How does a small binder hold a surface that is greasy in one place and charged in the next? That is the problem posed by this target, a DUF1330 domain-containing protein from Pseudomonadota. The site combines a helix carrying both oily and charged side chains with nearby loops and strands. A binder must cover the oily parts without leaving charges badly matched.

Target: MTAFYIGQHEIDDEAAFADYLKQTRPFIEKHGGRYLTKAGTHEMLEGPRPSRVVVVEFPSKRAIKDWYNDPGYRPLIAKRHAAARSVMIAVEGQ

The binder is a nanobody, which reaches its target mainly through three loops, CDR1, CDR2 and CDR3. Residues are numbered sequentially along each chain shown, not by an antibody scheme.

Starting nanobody: QVQLQESGGGLVQAGGSLRLSCAASGSLSSSDIVGWYRQAPGKQREFVAISIDGELYYAGSVKGRFTISRDNAKNTVYLQMNSLEPEDTAVYYCNVMQGSKDYWGQGTQVTVSA

Computed backbone of the complex, before any changes:
Amino acid sequence: MTAFYIGQHEIDDEAAFADYLKQTRPFIEKHGGRYLTKAGTHEMLEGPRPSRVVVVEFPSKRAIKDWYNDPGYRPLIAKRHAAARSVMIAVEGQ
Amino acid sequence: QVQLQESGGGLVQAGGSLRLSCAASGSLSSSDIVGWYRQAPGKQREFVAISIDGELYYAGSVKGRFTISRDNAKNTVYLQMNSLEPEDTAVYYCNVMQGSKDYWGQGTQVTVSA
Repeated sequence: MTAFYIGQHEIDDEAAFADYLKQTRPFIEKHGGRYLTKAGTHEMLEGPRPSRVVVVEFPSKRAIKDWYNDPGYRPLIAKRHAAARSVMIAVEGQ
Repeated sequence: QVQLQESGGGLVQAGGSLRLSCAASGSLSSSDIVGWYRQAPGKQREFVAISIDGELYYAGSVKGRFTISRDNAKNTVYLQMNSLEPEDTAVYYCNVMQGSKDYWGQGTQVTVSA
């Protein structure tokens, strides 16, 4: 039932990405997201290192999709695309 | 409601340093987003520095010269500004975001003379 959003970002424009993160926080909280990881602490066991990795717990995978499709969040996707190259994943927890 | 009061601005010669302080009337927690913005005359307010999720982000024009920090026990946010340039002249605003609530100070003037 619980699900996880995993974000991996290669930041191209630090100031723009910071603005995106600030504006995005209310939408993640609106949909029940809770940050589980301390950003900036990832260490690579293998493979290329992304600039930022975050794990956010949500009440369901549906909640993650509802956040991603929230009309207020949709314009922020364009901001993120301008600032970073991202891999964004939704996965169910046990 | 959080009220923010900036201090530490003033007139300084190029190459000098200033430390800005922002006193918050309410408690700050590690989950709060804290930042500094600035506005030069006739220009839009621009991002300077932010502390979010344990990460620090800076505008390219100030990176390496400015440092944001916070002391949650004192409910205070700081901006250490080194190697100041005339282009840094602006009103500097403290910003705190708690959840979805966004709070701004009234600003403090920083003037850097050549």

Structures and outcomes here are computed, not measured: each verdict reflects how a structure prediction model scores that variant's interface. The starting design is the first current lead, and each mutant is compared with the lead of the moment.

## Tyr57Lys + Ser100Tyr

Problem: Does Tyr57Lys + Ser100Tyr reduce binding to the target?

Solution: Yes, the model predicts a large reduction, so the starting design remains the current lead. In the lead, Tyr57 in CDR2 lies against the target's Glu14, Ala18 and Leu21, while Ser100 in CDR3 rests on its Pro26. The mutant's interface is not predicted confidently, so its new contacts cannot be read. Lysine gives up an aromatic surface and tyrosine adds bulk; either might be responsible, and the pair does not separate them.

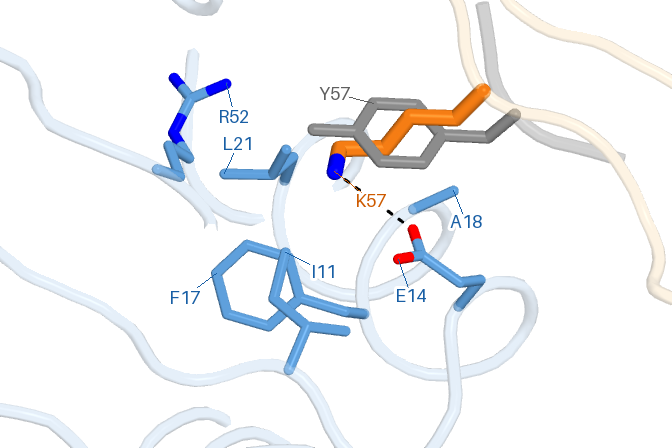
Close-up of Tyr57Lys, with the old side chain gray, the new one orange and target residues blue, including Glu14, Ala18 and Leu21. Dashes in these pictures mark polar contacts in a single prediction; the description keeps to bonds found in a majority of the models.

## Asp102Glu

Problem: Claim: the Asp102Glu mutant and the current lead bind the target about equally. True or false?

Solution: True, about equally, by prediction; the lead is unchanged. Asp102, in CDR3, forms a salt bridge with the target's Lys22, and Glu102 forms it too. The likely reason is that the substitution keeps the negative charge and adds only a little length.

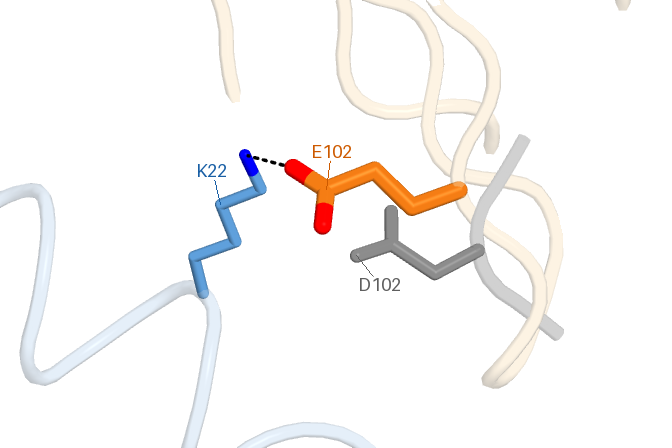
Close-up of Asp102Glu beside the target's Lys22.

## Ile52Val + Tyr58Ile + Ala59Met

Problem: If we make Ile52Val + Tyr58Ile + Ala59Met, do we lose affinity?

Solution: Yes, predicted affinity falls by a large margin, and the lead stays. All three positions are in CDR2. Ile52 packs against the target's Leu21; Tyr58 lightly meets Glu14 and Ala15, and Ala59 grazes Ala15. No reliable interface is modelled for the mutant. Valine is smaller than isoleucine, isoleucine lacks tyrosine's ring, and methionine is larger than alanine, but the trial cannot say which change matters most.

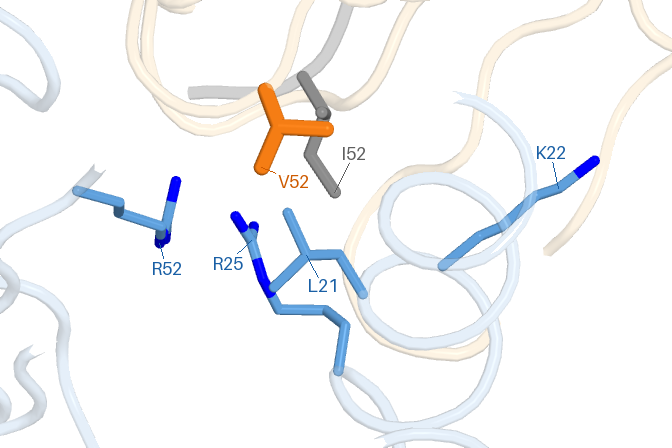
Close-up of Ile52Val, with target residues including Leu21, Lys22 and Arg25.

## Asp53Val + Tyr57Leu + Asp102Glu

Problem: Would Asp53Val + Tyr57Leu + Asp102Glu be a gain or a loss for binding to the target?

Solution: Neither one; predicted binding is about the same, and the lead stays. In CDR2, Asp53 loses its salt bridges to the target's Arg25 and Arg52, and Val53 only grazes Arg25. Leu57 still covers Glu14 and Ala18, exchanging Leu21 for Phe17. In CDR3, Glu102 keeps the salt bridge with Lys22. Elsewhere, the binder's Phe47 gains contact with Glu14, while Lys63 loses its salt bridge to that residue and Ser100 leaves Pro26. Leucine's oily side chain probably suits this patch, and may help offset the lost charge pairs.

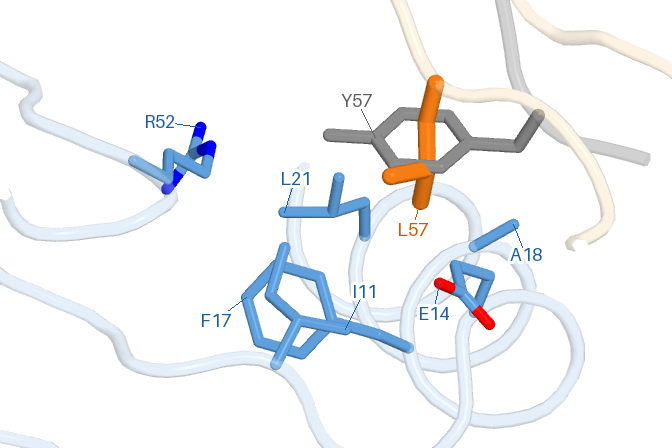
Close-up of Tyr57Leu, with target residues including Glu14, Phe17 and Ala18.

## Ile52Val + Tyr58Leu

Problem: Consider Ile52Val + Tyr58Leu. Does it raise, lower, or preserve binding to the target?

Solution: It lowers predicted binding plainly, so the lead stays. The two CDR2 residues start from the contacts already described: Ile52 on the target's Leu21, Tyr58 lightly against Glu14 and Ala15. The mutant has no trustworthy modelled interface. Again a smaller side chain at 52 accompanies the loss of an aromatic ring at 58, so the blame may belong to either or both.

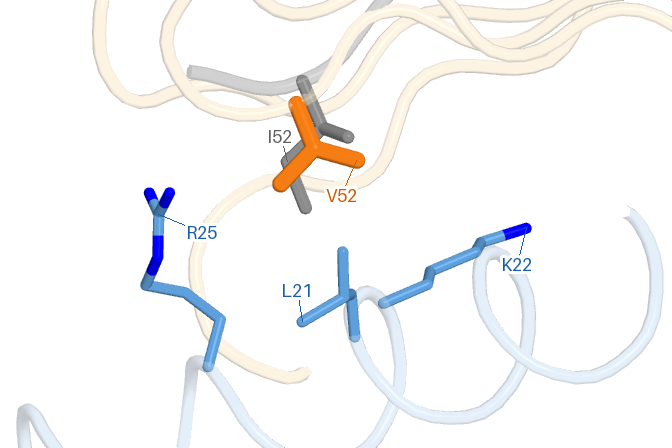
Close-up of Ile52Val, with the target's Leu21, Lys22 and Arg25.

## Glu55Arg

Problem: Is Glu55Arg something I'd regret ordering, binding-wise?

Solution: Probably; predicted binding gets much worse, and the lead stays. Glu55, in CDR2, packs against the target's Ala39, and its side chain hydrogen-bonds to the backbone of Gly40. With arginine, the model no longer finds a dependable interface. This substitution stands alone, so the predicted loss belongs to it. A likely reason is charge: arginine brings a positive group to a region that already holds the target's Arg52.

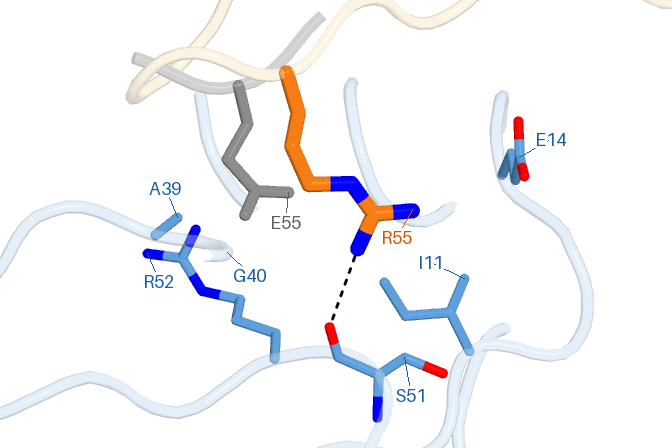
Close-up of Glu55Arg, with target residues including Ala39, Gly40 and Arg52.

## Ile33Gln

Problem: Does Ile33Gln reduce binding to the target?

Solution: Yes, by a wide predicted margin, and the lead stays. Ile33, in CDR1, lies against the target's Lys22 and Arg25, presumably along the carbon-rich parts of those side chains. The glutamine mutant yields no confident interface. As the only substitution, it carries the loss itself; replacing an oily side chain with a polar one is the likely cause.

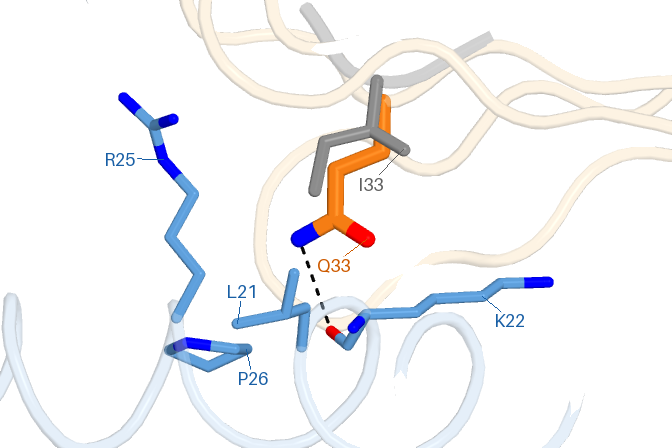
Close-up of Ile33Gln, with target residues including Lys22 and Arg25.

## Asn95Ser

Problem: Claim: the Asn95Ser mutant and the current lead bind the target about equally. True or false?

Solution: True, about equally, as modelled; the lead stays. Asn95, in CDR3, hydrogen-bonds to the target's Lys22, and Ser95 does the same. Serine is smaller but still polar, which seems to be enough here.

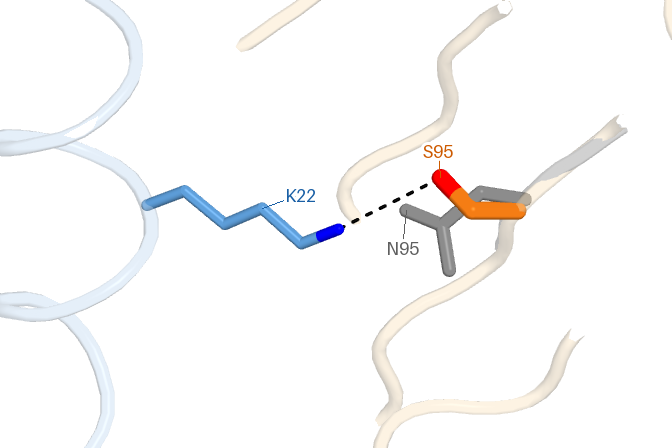
Close-up of Asn95Ser beside the target's Lys22.

## Glu55Gln + Ser100Gly + Asp102Asn

Problem: If we make Glu55Gln + Ser100Gly + Asp102Asn, do we lose affinity?

Solution: No, predicted affinity is kept, and the lead stays. In CDR2, Gln55 packs on the target's Ala39 and Gly40, and its side chain now hydrogen-bonds to the backbone of Ser51 instead of Gly40. In CDR3, Gly100 only brushes Pro26, and Asn102 replaces the salt bridge to Lys22 with a hydrogen bond. Ile52 also gains contact with Ala18, and Asp53 a backbone-to-backbone hydrogen bond with Ala39. The uncharged polar replacements can still hydrogen-bond, which may be why the set is tolerated.

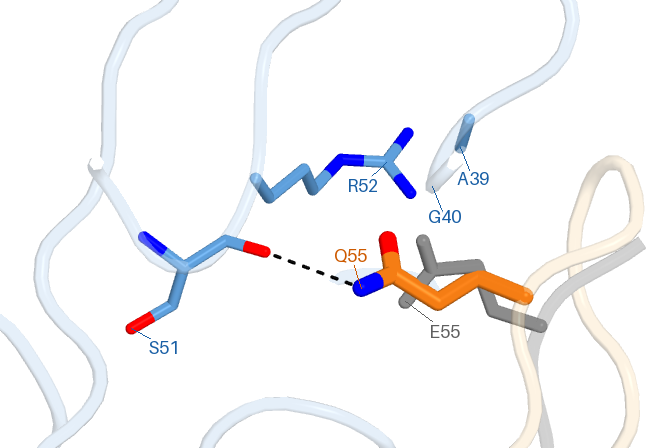
Close-up of Glu55Gln, with the target's Ala39, Gly40, Ser51 and Arg52.

## Tyr58Trp + Gly99Asn

Problem: Would Tyr58Trp + Gly99Asn be a gain or a loss for binding to the target?

Solution: Neither one; the prediction is about level, and the lead stays. In CDR2, Trp58 keeps Tyr58's light contact with the target's Glu14 and Ala15. In CDR3, Gly99 lightly meets Pro26 and Glu29, whereas Asn99 keeps only Glu29. Ile52 gains contact with Ala18, and Ser100 a hydrogen bond to Glu29. Tryptophan preserves an aromatic side chain at 58, a plausible reason that this change is accepted.

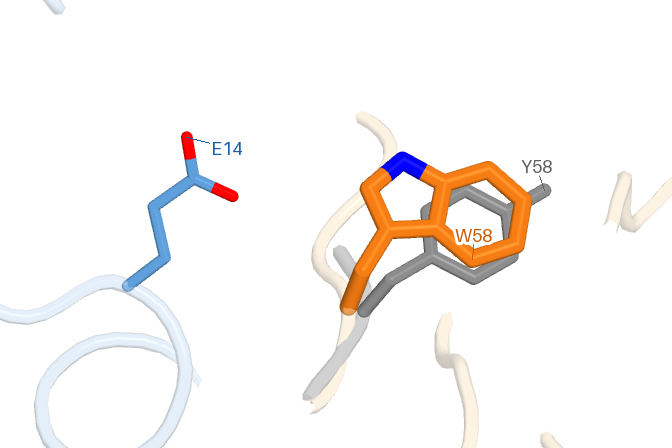
Close-up of Tyr58Trp beside the target's Glu14.

## Asp53Lys

Problem: Consider Asp53Lys. Does it raise, lower, or preserve binding to the target?

Solution: It lowers predicted binding severely, so the lead stays. Asp53, in CDR2, forms salt bridges with the target's Arg25 and Arg52. Lysine reverses the charge, and the mutant's interface is no longer predicted with confidence. Repulsion from those arginines is the likely problem. Val53, tried earlier in company, removes the charge without reversing it, and that mutant holds level.

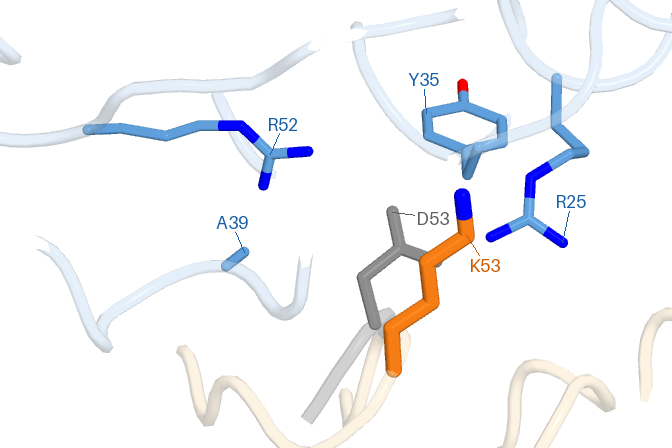
Close-up of Asp53Lys, laid onto the earlier design's pose, with target residues including Arg25 and Arg52.

## Gly54Asp

Problem: Is Gly54Asp something I'd regret ordering, binding-wise?

Solution: No, it improves predicted binding, and this mutant becomes the current lead. Gly54, in CDR2, has no steady contact with the target; Asp54 just reaches Lys38. Opposite charges may help, but so slight a contact does not fully explain the gain. The substitution is alone, so the credit is its own.

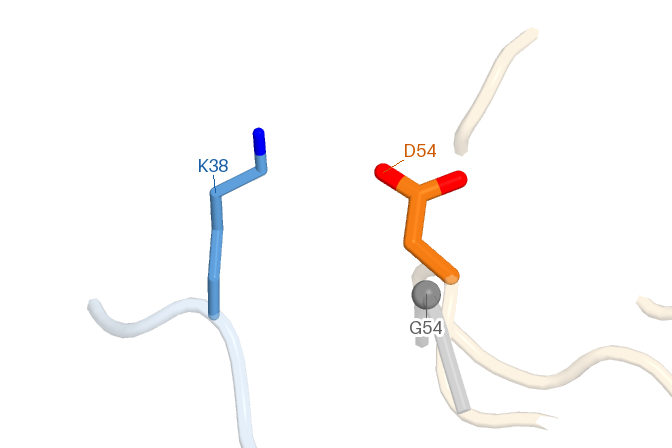
Close-up of Gly54Asp beside the target's Lys38.

## Ile52Ala + Asp53Asn

Problem: Does Ile52Ala + Asp53Asn reduce binding to the target?

Solution: Yes, the predicted drop is large, and the Gly54Asp design remains the lead. In that lead, CDR2 places Ile52 on the target's Leu21 and Asp53 in a salt bridge with Arg25. The mutant gives no confident interface. Alanine offers much less oily surface, and asparagine has no charge. Either loss could contribute, and the pair leaves their shares unknown.

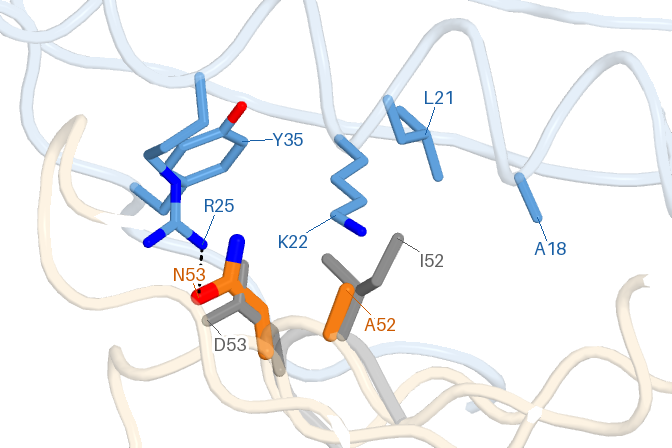
Close-up of Ile52Ala + Asp53Asn, with target residues including Leu21, Lys22 and Arg25.

## Ile33Val + Tyr57Arg

Problem: Claim: the Ile33Val + Tyr57Arg mutant and the current lead bind the target about equally. True or false?

Solution: False; the mutant is predicted to bind better, and it becomes the current lead. In CDR1, Val33 keeps Ile33's packing on the target's Lys22 and Arg25. In CDR2, Arg57 trades Tyr57's packing on Glu14, Ala18 and Leu21 for a salt bridge with Glu14, although it also sits near the like-charged Arg52. Asp53 gains packing on Arg25, while Tyr37 loses its hydrogen bond to Lys22 and Lys63 its salt bridge to Glu14. With contacts both won and lost, the gain cannot be assigned to either substitution.

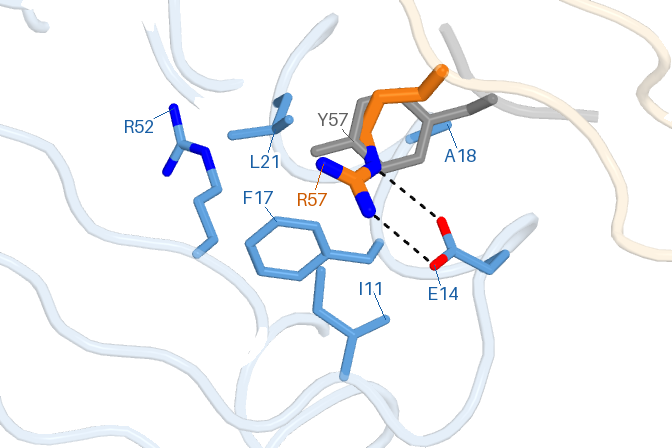
Close-up of Tyr57Arg, with target residues including Glu14, Ala18, Leu21 and Arg52.

## Val33Ile + Leu56Thr + Arg57Leu

Problem: If we make Val33Ile + Leu56Thr + Arg57Leu, do we lose affinity?

Solution: No, we gain it, by prediction, and this mutant becomes the current lead. Ile33 in CDR1 packs on the target's Lys22 and Arg25, just as Val33 did. In CDR2, Thr56 grazes Glu14, where Leu56 had no steady contact. Leu57 swaps Arg57's salt bridge with Glu14 for packing on Glu14 and Ala18, and the nearby like charge goes with it.

The whole pose also shifts. Ile50 moves from Lys22 to Ala18, and Ile52 leaves Leu21. Asp53 exchanges Arg25 for Lys38, and its side chain hydrogen-bonds to the backbone of Ala39. The gain belongs to the set, not to any one member.

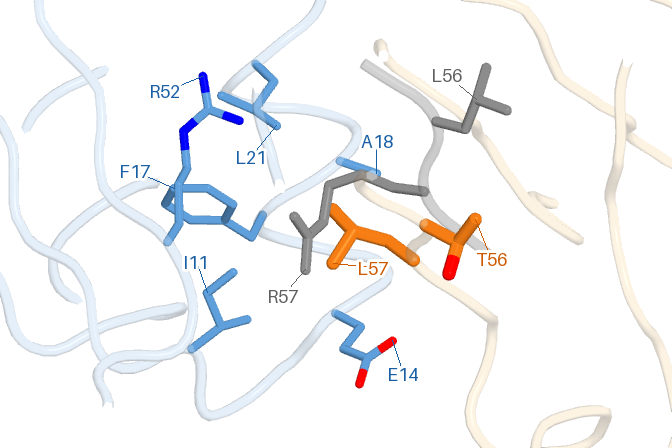
Close-up of Leu56Thr + Arg57Leu, with target residues including Glu14, Ala18 and Arg52.

## Thr56His + Asp102Trp

Problem: Would Thr56His + Asp102Trp be a gain or a loss for binding to the target?

Solution: A loss, and a large one by prediction, so the lead stays. Thr56 in CDR2 only grazes the target's Glu14, whereas Asp102 in CDR3 holds a salt bridge with Lys22. The mutant has no confidently modelled interface. Tryptophan cannot supply the lost negative charge, a likely contributor, though histidine's share is untested.

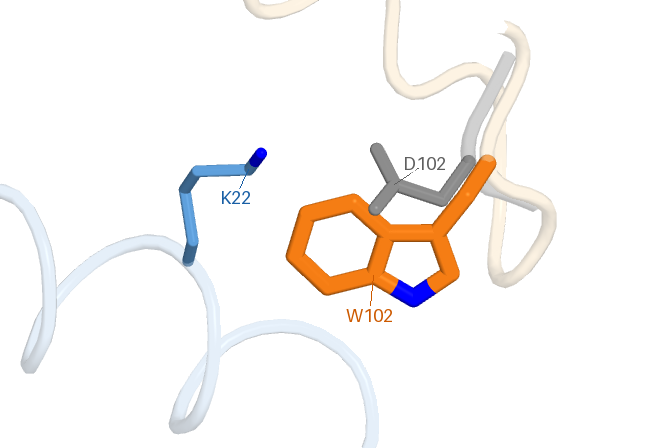
Close-up of Asp102Trp, laid onto the earlier design's pose, beside the target's Lys22.

## The final design

The overall best is the Val33Ile + Leu56Thr + Arg57Leu mutant. It differs from the starting design by Gly54Asp, Leu56Thr and Tyr57Leu, since position 33 has returned to isoleucine. Its predicted binding is far better than the start's, with a confident interface.

Final nanobody: QVQLQESGGGLVQAGGSLRLSCAASGSLSSSDIVGWYRQAPGKQREFVAISIDDETLYAGSVKGRFTISRDNAKNTVYLQMNSLEPEDTAVYYCNVMQGSKDYWGQGTQVTVSA

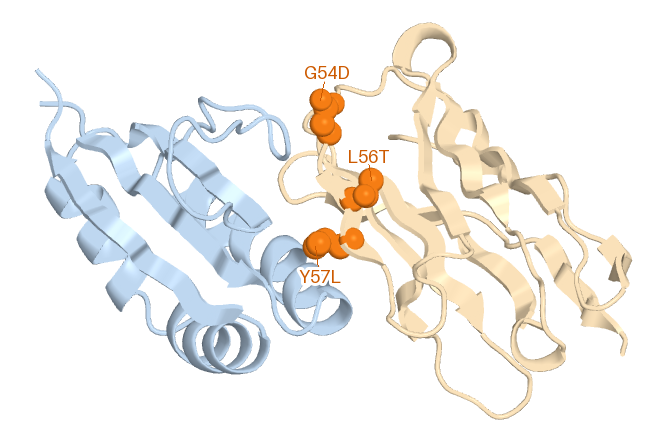
The whole final complex, target pale blue and binder pale orange, with the side chains that differ from the start as orange spheres.

## What this target wants from a binder

The predictions favor an oily side chain at binder position 33, facing the target's Lys22 and Arg25: isoleucine and valine both appear in leads, while glutamine fails alone. Isoleucine at 52 looks worth keeping, though its smaller replacements were tried only in company. At 57, leucine suits the patch around Glu14 and Ala18; arginine also appears in a lead, so an oily residue is not the only option. At 58, aromatic residues look safer than aliphatic ones, again with the doubt that comes from combined changes.

Near the target's Arg25, Lys38 and Arg52, the predictions favor acidic or neutral side chains and warn against positive ones. Lys53 and Arg55 each fail alone, and Asp54 helps alone. In the final model, Asp53 and Asp54 both engage Ala39, and Glu55 forms a salt bridge with Arg52.

For the target's Lys22, position 102 wants an acid, or perhaps a polar residue such as asparagine, and bulky tryptophan is a poor bet. Position 95 needs only a small polar partner, asparagine or serine. In short, the predictions favor oily cover for the helix, negative charge toward the basic residues, and no added positive charge at 53 or 55.